Mutations in a minibinder designed against ribose-5-phosphate isomerase A

Target, ribose-5-phosphate isomerase A from Sphingomonadaceae: MVECLHDPGTIAALKRAAADAAIARVEDGMLVGLGTGTTVSFLIAGLGRRVTAGLRIEIVATSHATVRQAAAAGLPIRPFNSLASVDLAIDGADELDVQLRAIKGHGGAMLREKIVAAAAAHMVAIIDASKEVVTLGRGVLPVETLPFAATFVAHRVEALGASVSMRMAGNVPYRTDQNNIVLDCGFGALADPEGLASALSAIPGVLGHGLFLDEIDAAFVGRRDGVAHLIRAAQGVIL

Starting binder, 66 residues: RRRRRRRRLLDLLIRALSGLPLDPAQVARIVREVAARVGDDDDRRELELDVDGHRVTVTAERIEVR

Predicted structure:
């Protein structure tokens, strides 16, 4: 199922189911990185209940929005700036393919999300089934850029074959928590995500992009017939 | 080579199953079924099992447990 035609209530139930599966994997003493977005909101609420029931954890947030939600749920928050790693990161995705490569960034927090994911001993995606794709690129690929470089980066990304739109908040450019610009880049189906990620990273002024090609180790996928647990196979696994 | 790949697959499978509400007999059955089918066929193919209502799919890219 590549596209979701379901009503919002059904999608919300699938998101909650994926989050619940991930909540069960959180153990006492963990330092847990929490993503940003609607699926993560279910995770935060559930972890709040577990902490009230005696679970002892600390969390690292990927956005100001996640800080506010985690604080409201009673989760102890540690600033990431003095940390080199976390035990487990749990986050949503906008697209996830069969290799557990992902596109993220529609929520505007991809830079901190990638940093926390890269710092995690284990990175787990939580998604509903509408996010599963055969090929990455169904939607736009977000690119975060310094405001100084925004037009320059847009032209360089267009030369790579994308239609590029600056993300807006009403009549003004959207600004990330780091006060940067987001370019929403339409490449269509990505034949070579690894090559594209390298090319984007080489453009001066690009601070990050939405391709999460190596960070995700596992996923919980909320499907109509139940939650699926996906584990990335290392290169060389043979049937 | 074949033994090393089989050991890696079985290790990954045990990891994938460890967090699910499965009893030891279910886990052992799934592991045995996967191990047996990997031993019979060296081709890269999708392997699918349905044990006690849990579906296990193994491909070159991932292990899926439902």
């Amino acid at each position: 199922m590549v596209e979701c035609l379901h009503d919002p209530g059904t999608i919300a139930a699938l998101k909650r189911a994926a989050a619940d599966a991930a909540i069960a994997r959180v153990e006492d003493g963990m330092l847990v990185g929490l993503g940003t977005g609607t699926t993560v909101s279910f995770l935060i609420a559930g972890l709040g209940r577990r902490v009230t029931a005696g679970l002892r954890i600390e969390i690292v947030a990927t956005s100001h929005a996640t800080v506010r939600q985690a604080a409201a749920a009673g989760l102890p928050i540690r600033p990431f700036n003095s940390l080199a790693s976390v035990d487990l990161a749990i986050d949503g995705a906008d697209e996830l393919d069969v290799q557990l490569r992902a596109i993220k960034g529609h929520g505007g927090a991809m830079l901190r999300e990638k940093i926390v994911a890269a710092a995690a001993a284990h990175m787990v995606a939580i998604i509903d089934a509408s996010k599963e794709v055969v090929t990455l690129g169904r939607g736009v690929l977000p690119v975060e850029t310094l405001p100084f470089a925004a037009t320059f980066v847009a032209h360089r990304v267009e030369a790579l074959g994308a239609s590029v739109s600056m993300r807006m908040a009403g009549n003004v450019p959207y600004r990330t928590d780091q006060n940067n610009i987001v370019l929403d880049c339409g490449f269509g189906a990505l034949a070579d995500p690894e090559g594209l990620a390298s090319a984007l990273s080489a453009i001066p002024g690009v601070l990050g992009h939405g391709l999460f090609l190596d960070e995700i180790d596992a996923a919980f996928v909320g499907r109509r017939d139940g939650v699926a647990h996906l584990i990335r196979a290392a290169q060389g696994v043979i049937l | 080579r074949r033994r090393r790949r089989r050991r890696r697959l079985l290790d990954l499978l045990i990891r994938a199953l460890s967090g699910l509400p499965l009893d030891p007999a279910q886990v052992a059955r799934i592991v045995r079924e996967v191990a047996a089918r990997v031993g019979d066929d060296d081709d890269r193919r999708e392997l699918e099992l349905d044990v006690d209502g849990h579906r296990v799919t193994v491909t070159a890219e991932r292990i899926e447990v439902r």

The site centers on a target strand that includes His229, Leu230 and Ile231. The binder's third strand pairs with it, forming backbone hydrogen bonds from binder Val65 and Ile63 to target His229 and Ile231, and binder Glu61 extends the pairing to target Ala233. Binder Arg62 rests on target Val98, Leu100 and Leu230, while binder Glu64 and Arg66 form salt bridges with target Arg223 and Asp225, respectively. The binder's first helix meets the same target strand through Ala16.

All structures and binding outcomes here are computed, not measured. Each mutant is compared with the baseline, the best design up to that point.

Our calculations indicate that Val38Ile is neutral toward complex formation. Val38, in the binder's second helix, has no persistent contact with the target, and isoleucine only grazes target Leu239. An extra methyl group at the fringe of the site seems to bury too little surface to matter. The starting design remains the baseline.

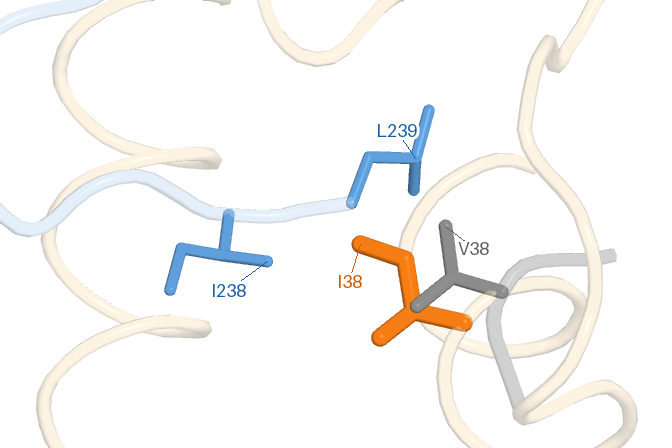
Val38Ile is shown with target Ile238 and Leu239, the old side chain in gray, the new one in orange and target residues in blue. Throughout, dashed lines are the polar contacts of just the one model drawn; the text counts only contacts that most of the models share.

Thr59Ile/Glu64Asp/Val65Ala appears to impair predicted binding and is discarded. In the baseline, binder Thr59 brushes target Leu239, binder Glu64 pairs with target Arg223 while lying against Ala228 and Leu230, and binder Val65 bonds to the backbone of target His229. The mutant cannot be placed reliably on the target. Aspartate may be too short for the salt bridge, and alanine favors a strand less than valine does, but these effects cannot be separated.

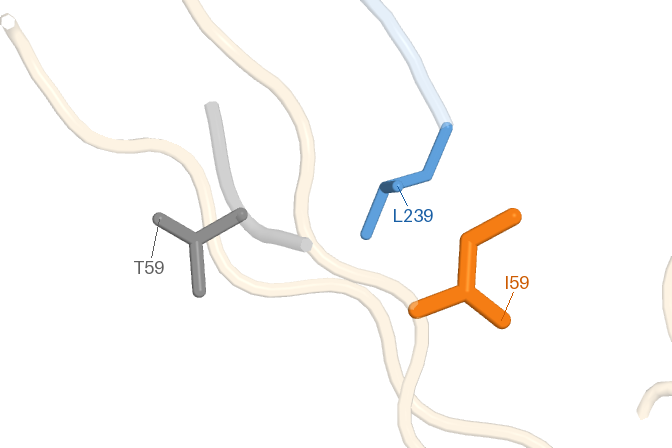
Thr59Ile is shown with target Leu239, the mutant superimposed on the baseline pose.

Judged against the baseline, the Asp41Asn mutant's modelled hold on the target is neither firmer nor looser. Neither residue at this binder loop position keeps in contact with the target, so removing the charge presumably leaves the interface undisturbed. The mutation is not kept.

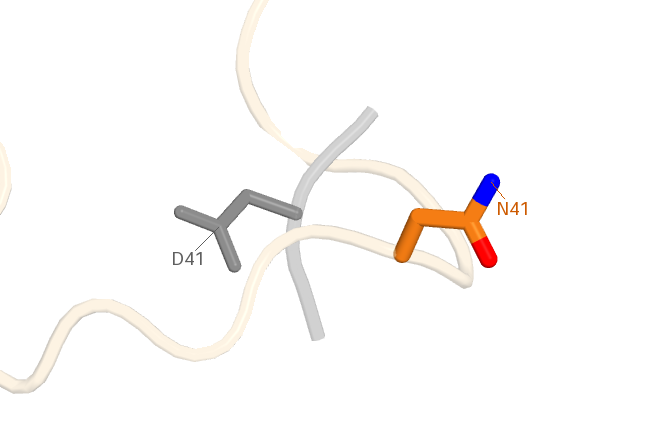
Asp41Asn is shown with the old binder superimposed on the new pose and no target residue near enough to draw.

With Asp43Ala, the binder is expected to bind much as before. Asp43 sits in a binder loop without a regular partner on the target, and alanine makes only glancing contact with target Leu239. Its methyl group probably offers little packing, and the baseline is unchanged.

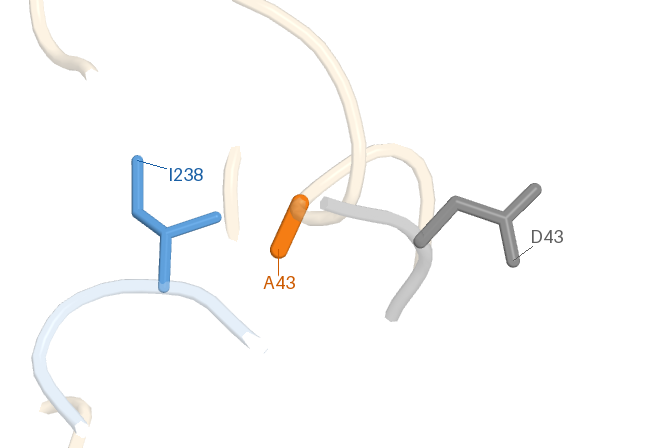
Asp43Ala is shown with target Ile238, the old binder superimposed on the new pose.

With Asp43Ala/Val58Ile/Val65Ala introduced, predicted affinity falls, and the mutant is dropped. Binder Val58, in the second strand, ordinarily lies against target Leu239, and binder Val65 pairs with target His229, but the mutant has no well-defined bound position. Since Asp43Ala is neutral alone, suspicion falls on the strand mutations. Val65Ala is shared with the earlier weakened mutant and may loosen the strand that presents the backbone hydrogen bonds.

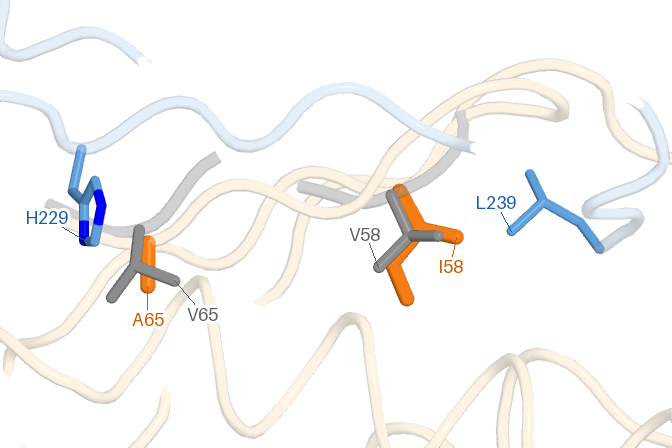
Val65Ala and Val58Ile are shown with target His229 and Leu239, the mutant superimposed on the baseline pose.

Computed affinity after Arg45Asp/Arg62Ala/Val65Gln stands below that of the baseline, which is retained. Binder Arg45, in a loop, only skims target Leu239, whereas binder Arg62 covers target Val98, Leu100 and Leu230. No dependable complex emerges for the mutant. Alanine probably cannot cover that hydrophobic patch as arginine's long aliphatic stem does, although the charge reversal or the loss of binder Val65 opposite target His229 could also contribute.

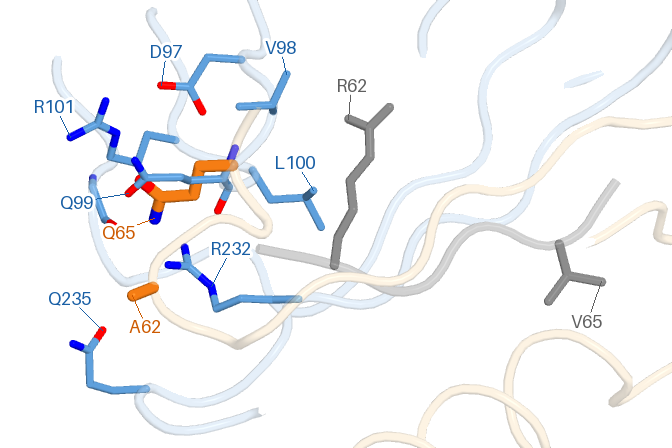
Arg62Ala and Val65Gln are superimposed on the baseline pose, with target residues including Val98, Gln99, Leu100 and Arg232.

Our calculations indicate that Arg5Leu/Ala60Glu neither favors nor disfavors complex formation. In the binder's first helix, Leu5 settles against target Gly236, which arginine only brushes. In the loop before the binder's third strand, Glu60 grazes target Ala233, as alanine does, along with Val237 and Ile238. These peripheral contacts seem to bring no net benefit, and neither mutation is kept.

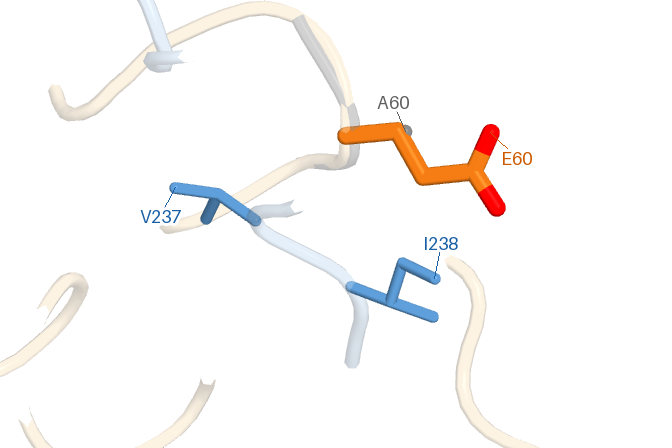
Ala60Glu is shown with target Val237 and Ile238.

Ala16Leu/Glu46Ala appears to have no effect on predicted binding and is set aside. Binder Ala16 makes a backbone hydrogen bond to target His229 and touches Ile231. Leucine packs against both but lacks the hydrogen bond, so the gain and loss may cancel. At binder loop position 46, alanine gives up only a faint contact with target Leu239.

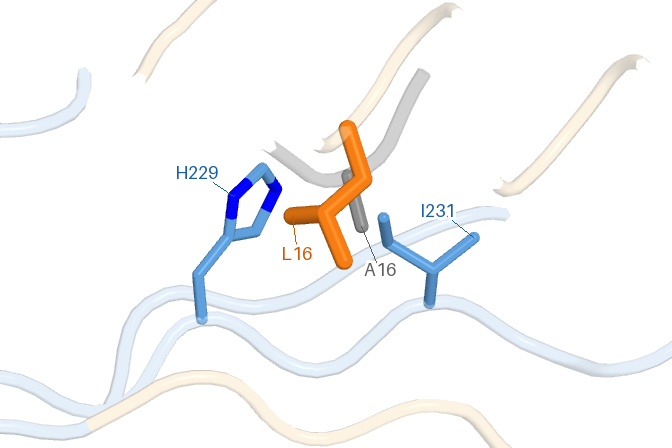
Ala16Leu is shown with target His229 and Ile231.

Judged against the baseline, the Arg62Trp mutant's predicted hold is looser. The mutation removes a positive charge close to target Arg223 and offers a large nonpolar surface to target Val98, Leu100 and Leu230, yet the binder's placement becomes uncertain. This single mutation suggests that hydrophobicity is not enough: a slender, flexible side chain may fit the patch where a rigid indole does not. Binder Arg62 stays.

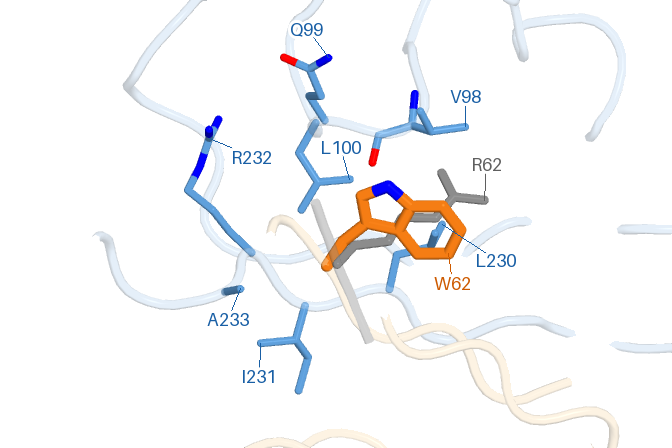
Arg62Trp is shown with target residues including Val98, Leu100 and Leu230.

With Arg15Glu/Ala60Pro, the binder is predicted to bind more avidly, and this mutant becomes the baseline. Arg15, in the binder's first helix, scarcely reaches target His122, whereas glutamate hydrogen bonds to it and packs against target Ile231. Binder Pro60 keeps a light contact with target Ala233, brushes Val237 and may stiffen its own loop. Binder Leu9 and Val38 also come to rest on target Leu239. Either mutation could account for the gain.

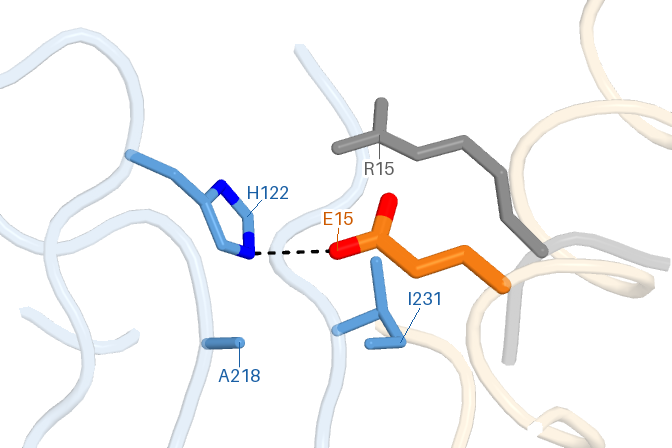
Arg15Glu is shown with target His122, Ala218 and Ile231.

With Leu12Ile/Glu64Tyr introduced, computed affinity falls sharply, and the baseline stands. Leu12, in the binder's first helix, normally sits on target Ile231 and Ala233, while binder Glu64 pairs with target Arg223. The mutant yields no trustworthy bound structure. Tyrosine cannot form the salt bridge, and beta-branched isoleucine suits a helix less well than leucine, so both the strand and the helix contacts may suffer.

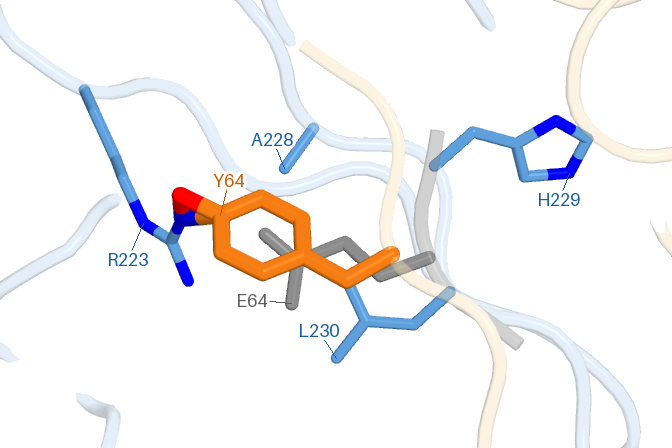
Glu64Tyr is shown with target Arg223, Ala228, His229 and Leu230.

Predicted affinity after Glu61His/Ile63Val stands above that of the baseline, and both mutations are carried forward. Binder His61 retains the packing against target Val98 and Gln99 and the backbone bond to Ala233, and binder Val63 retains the backbone bond to target Ile231. These unchanged contacts do not explain the gain. Elsewhere, binder Leu20 meets target His229 and binder Arg62 hydrogen bonds to the backbone of target Val98, suggesting a small adjustment of fit. The bond from binder Glu15 to target His122 is lost, so it seems dispensable.

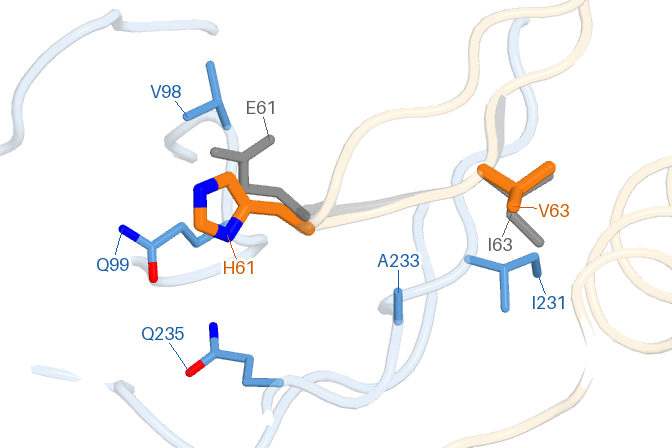
Glu61His and Ile63Val are shown with target residues including Val98, Gln99, Ile231 and Ala233.

Our calculations indicate that Leu12Asn/Ser18Glu strongly disfavors complex formation, and it is rejected. Binder Leu12 rests on target Ala233, but asparagine only skims Ala233 and Ala234. Binder Glu18 loses the backbone hydrogen bond that serine makes to target Arg25. The binder shifts, parting its Glu15 from target Ile231 and costing its Ala16 and Leu20 their interactions with target His229. A polar amide in the helix's hydrophobic contact face is a plausible cause.

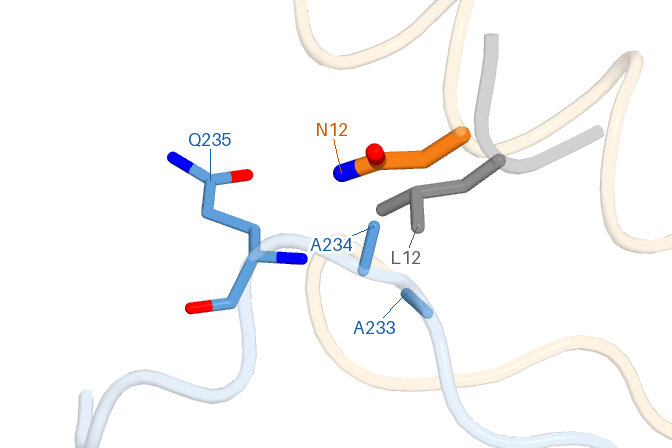
Leu12Asn is shown with target Ala233, Ala234 and Gln235, the old binder superimposed on the new pose.

With Ser18Glu/Pro21Gln/Asp23Pro, the modelled binder may well bind more avidly, and the mutant becomes the baseline. Binder Glu18 again gives up the hydrogen bond to target Arg25, keeping a slight contact. In the following binder loop, Gln21 packs against target Ala24, where proline has no lasting contact, and position 23 stays clear of the target. Binder Arg2 also gains a salt bridge with target Asp217 and a hydrogen bond to the backbone of target Ala120. No single mutation can be credited, but the tolerance of Ser18Glu here points to Leu12Asn as the main liability in the preceding mutant.

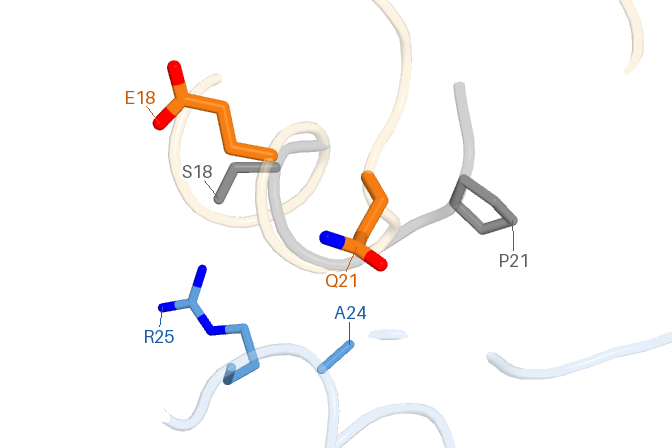
Ser18Glu and Pro21Gln are shown with target Ala24 and Arg25.

Judged against the baseline, the Arg7Met/Arg8Val/Val63Asn mutant's computed hold is far looser, and it is not retained. In the baseline, binder Arg7 shares a backbone hydrogen bond with target Ile238, binder Arg8 leans on the same residue, and binder Val63 pairs with target Ile231. The mutant has no reliable placement. Asparagine is a poorer strand former than valine or isoleucine and may disrupt the pairing, while the helix mutations may release the target's C-terminal tail.

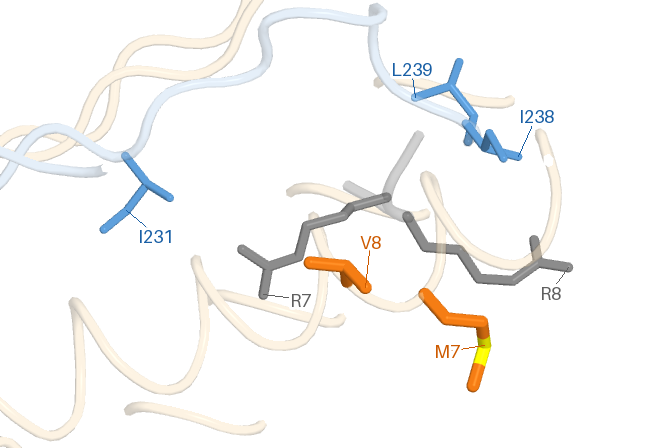
Arg7Met and Arg8Val are shown with target Ile231, Ile238 and Leu239, the mutant superimposed on the baseline pose.

With Arg1Ser/Val58Ile, the binder is expected to bind more avidly, and both mutations are kept. Binder Val58 has no regular target contact in this baseline, whereas the larger isoleucine reaches target Leu239. Binder Ser1 loses arginine's packing against target Asp214, and binder Arg2 and Arg4 lose their polar links to target Ala120, Asp217 and Asp214. In exchange, binder Arg5 lies against target Val237 and Ile238, and binder Arg8 against Val237. Packing along the hydrophobic tail may outweigh the polar losses. The result also strengthens the suspicion that Val65Ala is the harmful part of Asp43Ala/Val58Ile/Val65Ala.

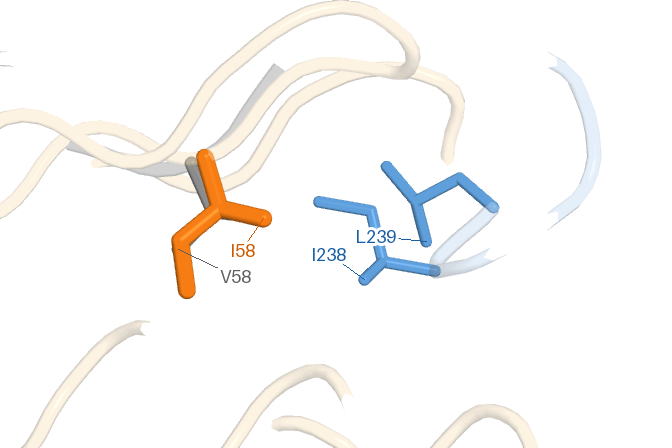
Val58Ile is shown with target Ile238 and Leu239.

With Arg66Gln introduced, predicted affinity rises, and the mutation is adopted. In this baseline, Arg66, at the end of the binder's third strand, no longer makes its original salt bridge and lies near the like-charged target Arg223. Glutamine preserves the packing against target Ala228 and hydrogen bonds to both Arg223 and Asp225. A neutral amide can both donate and accept hydrogen bonds, which probably suits these opposite charges while relieving the repulsion. Binder Arg55 now forms a salt bridge with target Asp225, although it too approaches Arg223.

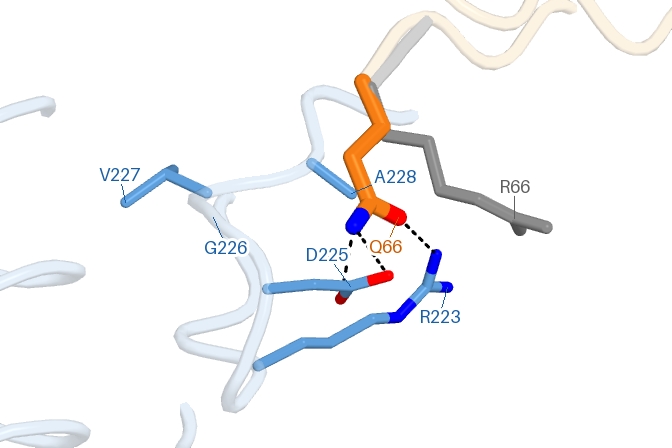
Arg66Gln is shown with target residues including Arg223, Asp225 and Ala228.

The best design carries Arg1Ser/Arg15Glu/Ser18Glu/Pro21Gln/Asp23Pro/Val58Ile/Ala60Pro/Glu61His/Ile63Val/Arg66Gln. It is predicted to bind far better than the starting design, and its interface is modelled with confidence.

Final binder: SRRRRRRRLLDLLIEALEGLQLPPAQVARIVREVAARVGDDDDRRELELDVDGHRVTITPHRVEVQ

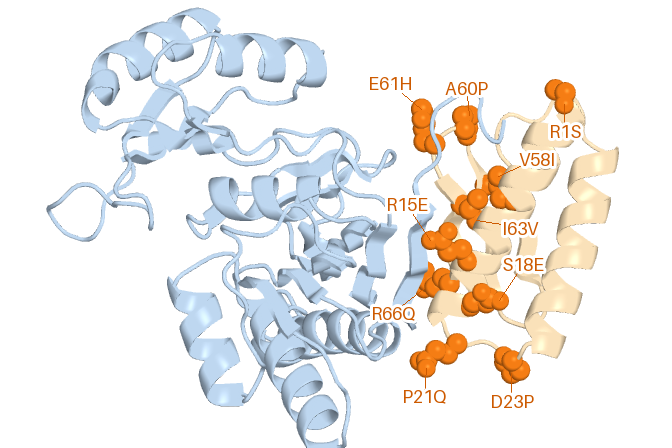
The whole final complex is shown with the target in pale blue, the binder in pale orange and the side chains that differ from the start as orange spheres.

The predictions favor a binder whose residues 61, 63 and 65 pair through the backbone with target Ala233, Ile231 and His229, with beta-branched side chains at 63 and 65 likely supporting the strand. Between them, binder position 62 is best served by a long, flexible arginine over target Leu100 and Leu230, and position 64 by a glutamate that reaches target Arg223. At binder position 66, a neutral amide is preferred to arginine beside target Arg223 and Asp225. The preferences at 62 and 66 rest on single mutations, while the others are inferred from combinations.

The predictions also favor nonpolar packing from the binder's first helix, with Leu12 and Ala16 on target Ile231 and Leu20 on target Phe220, Val227 and His229. The target's tail, Val237 to Leu239, is covered by binder Arg5, Arg8, Leu9, Ile58 and Pro60, all of which offer aliphatic surface. Small changes at binder positions 38, 41 and 43 make little computed difference. The changes to avoid are tryptophan at binder position 62 and, on the evidence of combined mutations, truncating Arg62, replacing Leu12 or Glu64, and placing weaker strand formers at 63 or 65.